Mutating a minibinder against rubrerythrin

The binder covered a patch of rubrerythrin from Oscillospiraceae formed by two helical stretches, a short strand and the loops beside them. All structures and binding effects here are model predictions, and none was measured.

Target: MSINVTYPADYPAVEVCGPNPSLARLLNNDLSAAKSEMTAIHQYTYQAWRLEKDYPEISKTLSEIAMVEMRHFHRLGQLISLLGGTPKFFSYQRGITLPWNGKMVDYTADIHKLLKIDIAAEEAAYITYTRQSQCVKDAKVAANLARIAQDEKLHKAVLNKFLQDLSS

Starting binder, 73 residues: KKFPEVFSGFSKSALKELLEWLLDGVDDFSVINLDKFPPETKKAFEKIQKAFKDGTLKKPTDEELKEMIEKLQ

Here is the predicted structure of the unmutated complex.
């Protein structure tokens, strides 16, 4: 009936164990690298617009997922600030600072292709957040990342169900 | 193709763990609790971090990292 896109558990408090600029940069990549919450928000919003006429249930669900990704984005920005960073829309990878830009979004409108792309992106996000949560030193940041990962796992399952239903 | 010499002497599992963190964009390992890993893996992280810090290793590109990971499999 209703499609739940939020894992049924509270988010932990928005807290950190202490300042950590290196950890802030790691989270800034989760915020706004090419594979990031910022990319997911914009990609799912764009897809919802493209699918509204022909696939209104999928369109509505992608809009709702985008709102969950915005919640992750907001939470990450707050955590970055508490760690002593400034959550600008950049990535900090391999010694390179790159601004986020609209070319990072996938604009495929074919329903089968976009669902496969999104499922793969949700799987990658789940793996990344889970690994970060298991290995970063700050236990409060780790708890936040673990909770965010559960939403990504749910999103993968929801999108995979849509793909399966289309293949019937 | 040949791995940079600084990566030699570690097991495939230690190298895979290290290279996957680098591919995720983590090049400052102080954020990672290295005590969660076997001693060989911890030593690999420490060696590579030292090489980055003293300039003896240039940080690999994503393409180079993907190629290195593929060669371990």
């Amino acid at each position: 009936m209703s499609i739940n896109v939020t894992y049924p558990a509270d988010y932990p408090a928005v807290e950190v164990c202490g300042p950590n600029p290196s950890l802030a940069r790691l989270l800034n990549n989760d915020l706004s690298a090419a594979k990031s919450e910022m990319t997911a928000i914009h990609q799912y919003t764009y897809q919802a617009w493209r699918l509204e006429k022909d696939y209104p249930e999928i369109s509505k669900t992608l809009s709702e997922i985008a709102m969950v990704e915005m919640r992750h984005f907001h939470r990450l920005g707050q955590l970055i600030s508490l760690l002593g960073g400034t959550p600008k829309f950049f990535s900090y990878q391999r010694g390179i600072t790159l601004p986020w830009n609209g070319k990072m979004v996938d604009y495929t409108a074919d329903i089968h292709k976009l669902l496969k792309i999104d499922i793969a992106a949700e799987e990658a996000a789940y793996i990344t957040y889970t690994r970060q949560s298991q290995c970063v030193k700050d236990a409060k940041v780790a708890a936040n990342l673990a909770r965010i990962a559960q939403d990504e796992k749910l999103h993968k399952a929801v999108l995979n169900k849509f793909l399966q239903d289309l293949s019937s | 193709k040949k791995f940079p010499e600084v990566f030699s002497g570690f097991s495939k599992s230690a190298l895979k763990e290290l290279l996957e963190w680098l591919l995720d964009g983590v090049d400052d390992f102080s954020v990672i609790n290295l005590d969660k890993f076997p001693p060989e893996t911890k030593k690999a992280f420490e060696k590579i971090q030292k090489a980055f810090k003293d300039g003896t290793l240039k940080k690999p590109t994503d393409e180079e990292l993907k190629e290195m990971i593929e060669k371990l499999q």

On the target, the helical stretches carried S22, L23, L26 and N29, and T128, R131, Q132, Q134 and C135. The strand supplied Y92 and Q93, and the loops N20, R94, G95, V136 and K137. Each step mutated the parent, meaning the best design so far.

1. Carrying I32W and K36E, the binder was predicted to attach much less firmly. In the parent's binding loop, I32 only grazed target C135 and K137, while K36 lay against target Q134 and hydrogen-bonded to its backbone. The mutant could not be placed reliably on the target. Either the bulky indole or the charge reversal could have been responsible.

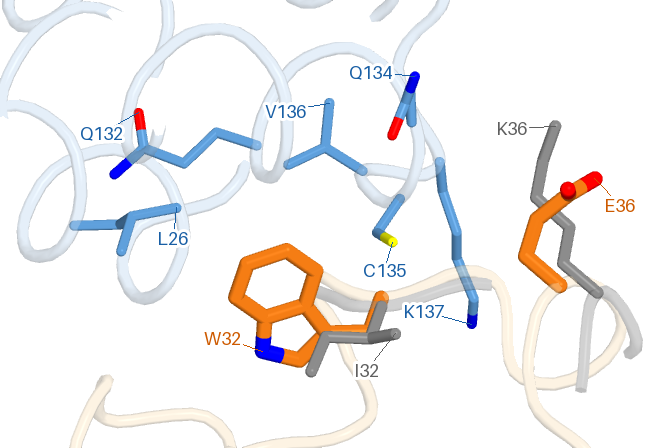
I32W and K36E near target Q134, C135 and K137, with old side chains gray, new ones orange and target residues blue. Each close-up shows one of several predicted models, with close polar atoms joined by dashes; only those that persist from model to model count as bonds in the text.

2. With N33S and K36A, the binder held the target less firmly in the model, and its position was uncertain. Loop residue N33 had made a backbone-to-backbone hydrogen bond with target C135, which serine could in principle keep. Alanine, however, lacks the reach that K36 used at target Q134, a possible cause of the loss.

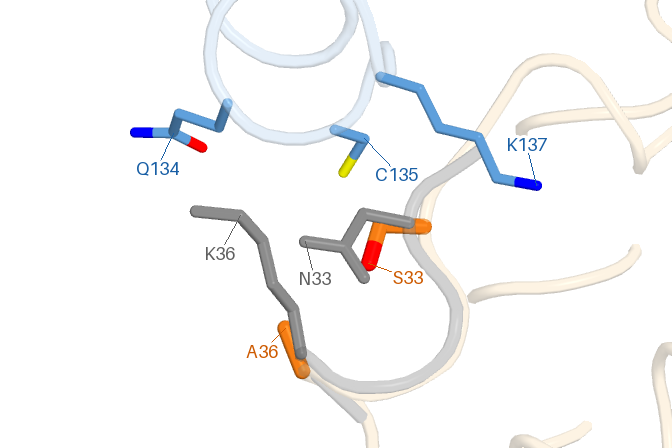
N33S and K36A beside target Q134, C135 and K137.

3. The mutant V31N/I32Y showed greatly diminished predicted binding and no dependable placement. Loop residue V31 had rested on target S22 and L23 while pairing its backbone with K137. Asparagine brought a polar amide to this partly nonpolar spot, and tyrosine added bulk next door; either may have unseated the loop.

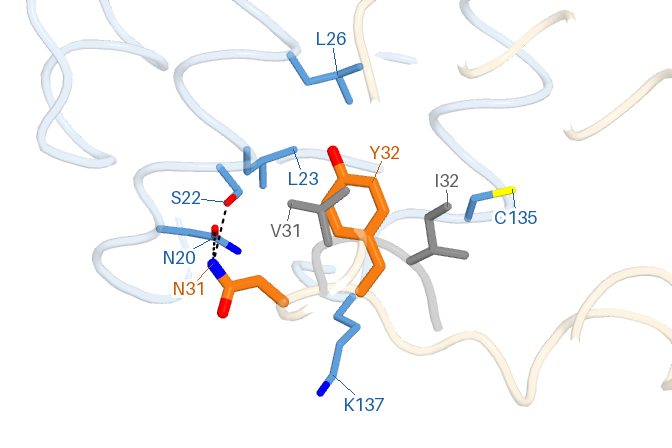
V31N and I32Y with target S22, L23, C135 and K137.

4. The computed outcome of D24E and G25K was a strongly destabilized complex of unresolved geometry. D24, in the binder's second helix, had formed a salt bridge with target R131, and G25 in the following loop skimmed target N29, Y92 and Q93. Glutamate kept the charge, so suspicion fell on its extra length or on losing glycine's small size and backbone freedom.

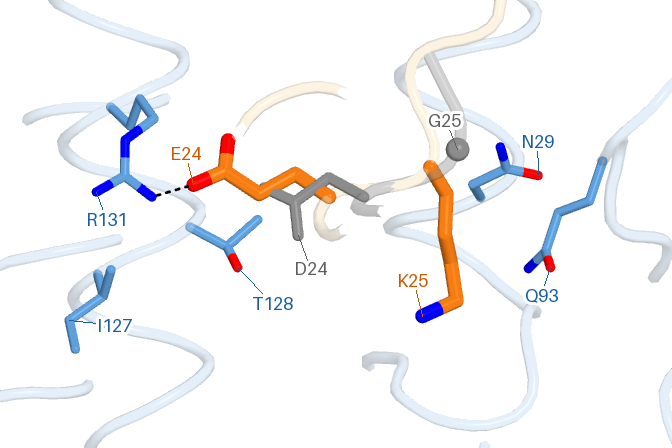
D24E and G25K near target N29, Q93 and R131.

5. Carrying W21E and V31Q, the binder was expected to attach far less firmly, and no trustworthy arrangement emerged. From the second helix, W21 had spread its ring over target R131, Q132 and C135. Both mutations replaced hydrophobic interface residues with polar ones, which are costly to strip of water. The starting design was still the parent.

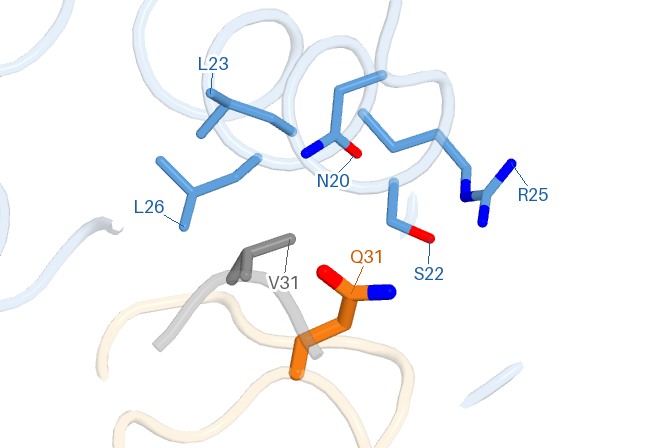
V31Q, laid onto the parent's pose, near target S22, L23 and L26.

6. With V31I and K59Q, the binder was predicted to hold the target much more firmly, and it became the parent. I31 kept valine's contacts and also reached target L26, which binder V26 no longer touched. Q59, in a later loop, lay against target R94 as lysine had, but without a like charge. Binder L22 gained side-chain contact and a backbone hydrogen bond with R94, and the backbone of binder D24 bonded to target N29. Fuller hydrophobic contact and reduced repulsion were both plausible causes.

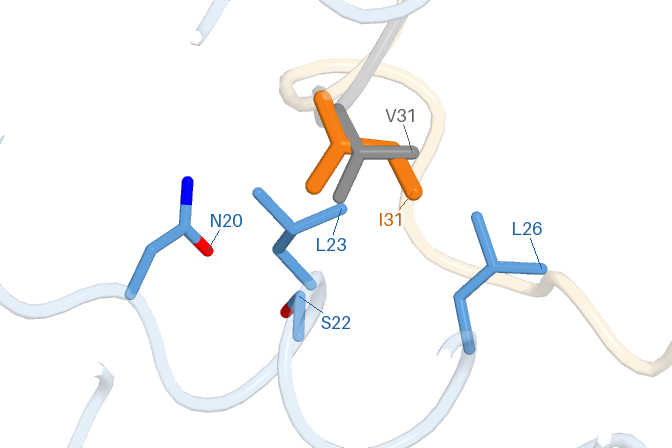
V31I among target N20, S22, L23 and L26.

7. In the mutant L22F/D62E, predicted binding was roughly preserved, and the parent stayed. F22, in the second helix, kept the backbone bond to target R94 but lost leucine's side-chain contact. E62, in the fourth helix, retained the salt bridge to R94 and added one to target K35. Elsewhere, binder E20 paired with target R131, while binder D24 and G25 lost backbone bonds to target N29 and R94. Gains and losses apparently cancelled.

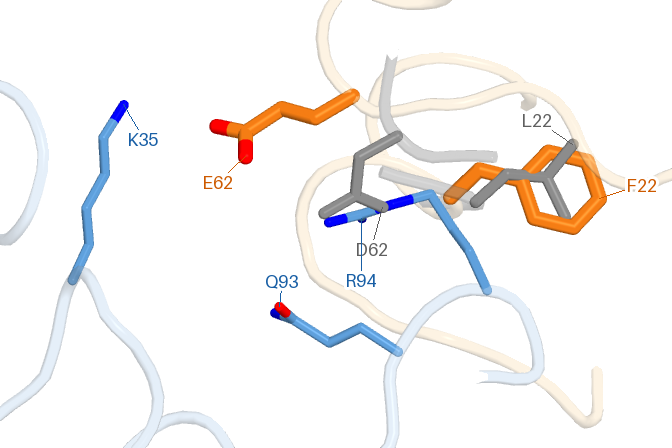
L22F and D62E with target K35, Q93 and R94.

8. The modelled outcome of I31D and N33D was severe destabilization, leaving the binder's location in doubt. Both loop positions had paired their backbones with the target, at K137 and C135 respectively. A carboxylate was probably ill suited to replace I31 against target L23 and L26, although D33 may have contributed.

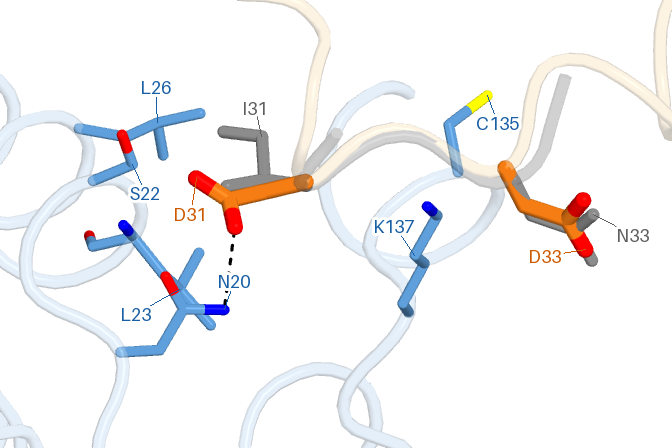
I31D and N33D near target L23, L26, C135 and K137.

9. Carrying S30G, I31H and L65E, the binder was predicted to attach much less firmly and had no convincing orientation. In the parent, the backbone of S30 bonded to target K137, and L65 in the fourth helix leaned on target R94. Glycine may have loosened the loop, while histidine and glutamate each replaced a hydrophobic contact residue. Their effects could not be separated.

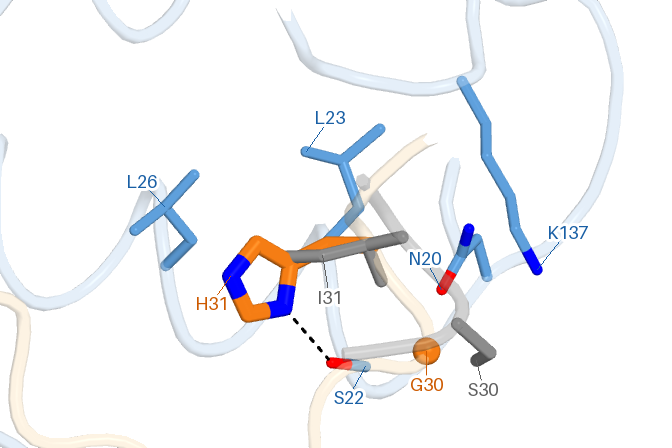
S30G and I31H beside target S22, L23, L26 and K137.

10. With L22V and D24I, the binder held the target about as firmly in the model, and neither mutation was kept. The shorter V22 all but lost touch with target R94. I24 gave up the backbone bond to target N29 but settled against T128, R131 and Q132, as binder W21 withdrew from the latter two. Position 24 thus appeared to accept a nonpolar side chain.

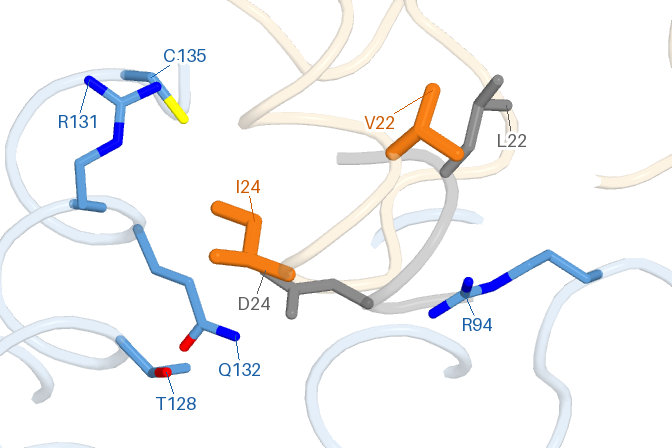
L22V and D24I with target R94, T128, R131 and Q132.

11. The mutant D24M/N33K/D62N showed enhanced predicted binding and became the parent. M24 kept the backbone bond to target N29 and added contact with Q132. K33 retained the backbone pairing with target C135 and now lay along C135, V136 and K137. N62 traded the salt bridge with target R94 for a hydrogen bond to Q93, while binder Q59 bonded to R94. Despite lost contacts at binder G25, K36 and L65, the long, flexible side chains may have covered the surface better, though no single mutation could be credited.

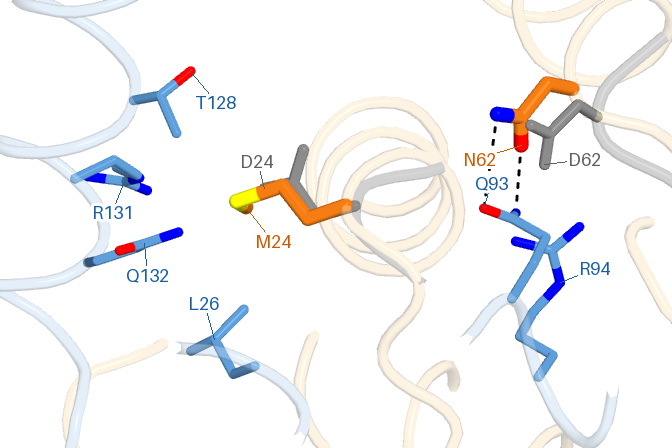
D24M and D62N near target Q93, R94, R131 and Q132.

12. The predicted outcome of M24N and D28H was a greatly destabilized complex with no well-defined structure. Asparagine lacked the nonpolar length that M24 laid against target Q132. Yet the similarly sized aspartate had served there earlier, which cast suspicion on replacing D28, a loop residue that touched and hydrogen-bonded to target S22.

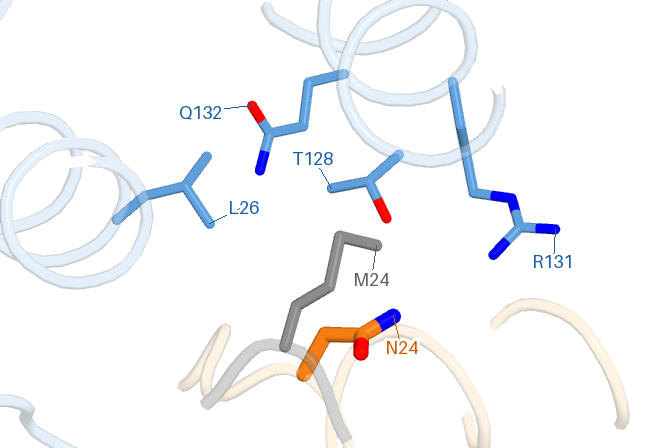
M24N with target L26, T128, R131 and Q132.

13. Carrying K2S and I32V, the binder was expected to attach more firmly, and both mutations passed to the new parent. Position 2 had no lasting target contact before or after. I32 had come to rest on target C135, whereas V32 merely brushed C135 and K137. Elsewhere, binder E20 met target R131, and binder G25 regained its backbone pairing with target R94. The mutated residues' own contacts did not explain the gain.

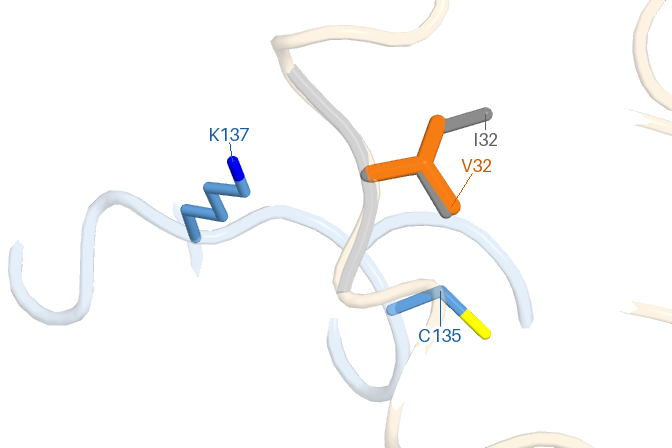
I32V beside target C135 and K137.

14. With V6L and E40D, the binder was computed to hold the target about as firmly, so the parent stayed. These conservative mutations, in the first and third helices, involved no persistent target contact in either form. A salt bridge appeared between binder D27 and target R25 without evident benefit.

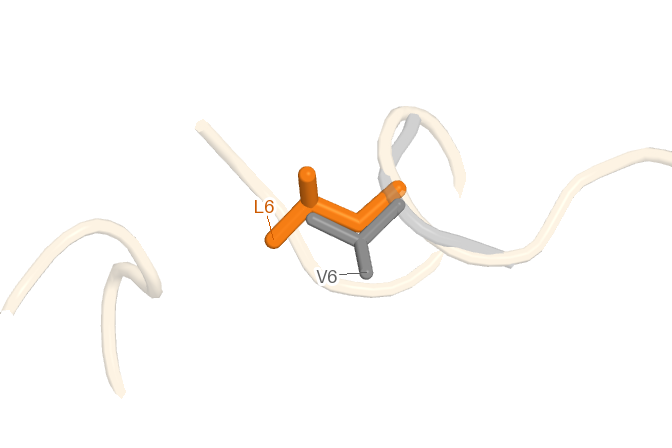
V6L, with no target residue close enough to be drawn.

15. In the mutant D27M/V32P, predicted binding was sharply diminished and the binding mode unclear. Loop residue D27 had lain against target R94, and methionine removed a negative charge beside that arginine. V32 made little contact, but proline could have distorted the backbone between binder I31 and K33, both hydrogen-bonded to the target.

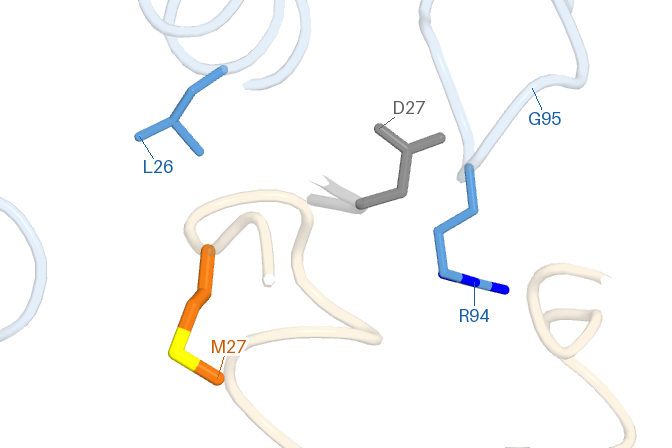
D27M, laid onto the parent's pose, near target L26, R94 and G95.

The best design came from step 13 and carried K2S, D24M, V31I, I32V, N33K, K59Q and D62N. It was predicted to bind far better than the starting design, with a confidently modelled interface.

Final binder: KSFPEVFSGFSKSALKELLEWLLMGVDDFSIVKLDKFPPETKKAFEKIQKAFKDGTLKQPTNEELKEMIEKLQ

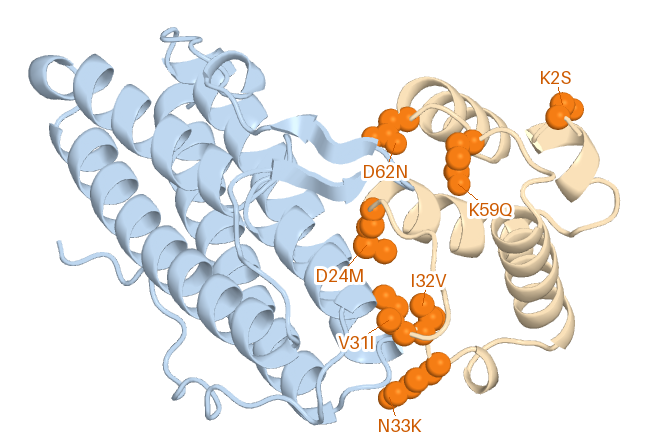
The final complex, with the target pale blue, the binder pale orange and side chains that differ from the start as orange spheres.

The predictions favored a binder loop whose backbone bonded to target K137 and C135 through positions 30, 31 and 33, with isoleucine at 31 against target S22, L23 and L26. The best design also placed W21 over target R131, Q132 and C135, flexible, nonpolar M24 against target L26, T128 and Q132, and long lysines at 33 and 36 near target C135. Binder D28 bonded to target S22, and E17 paired with target R131. Around target R94, the favored combination was neutral amides at binder 59 and 62, together with L22, G25 and D27.

The predictions disfavored polar or charged residues at binder 31, aromatics or proline at 32, and replacement of W21, G25, D27, D28 or K36. Each of these was tried only alongside other mutations, so the warnings applied most securely to the combinations tested.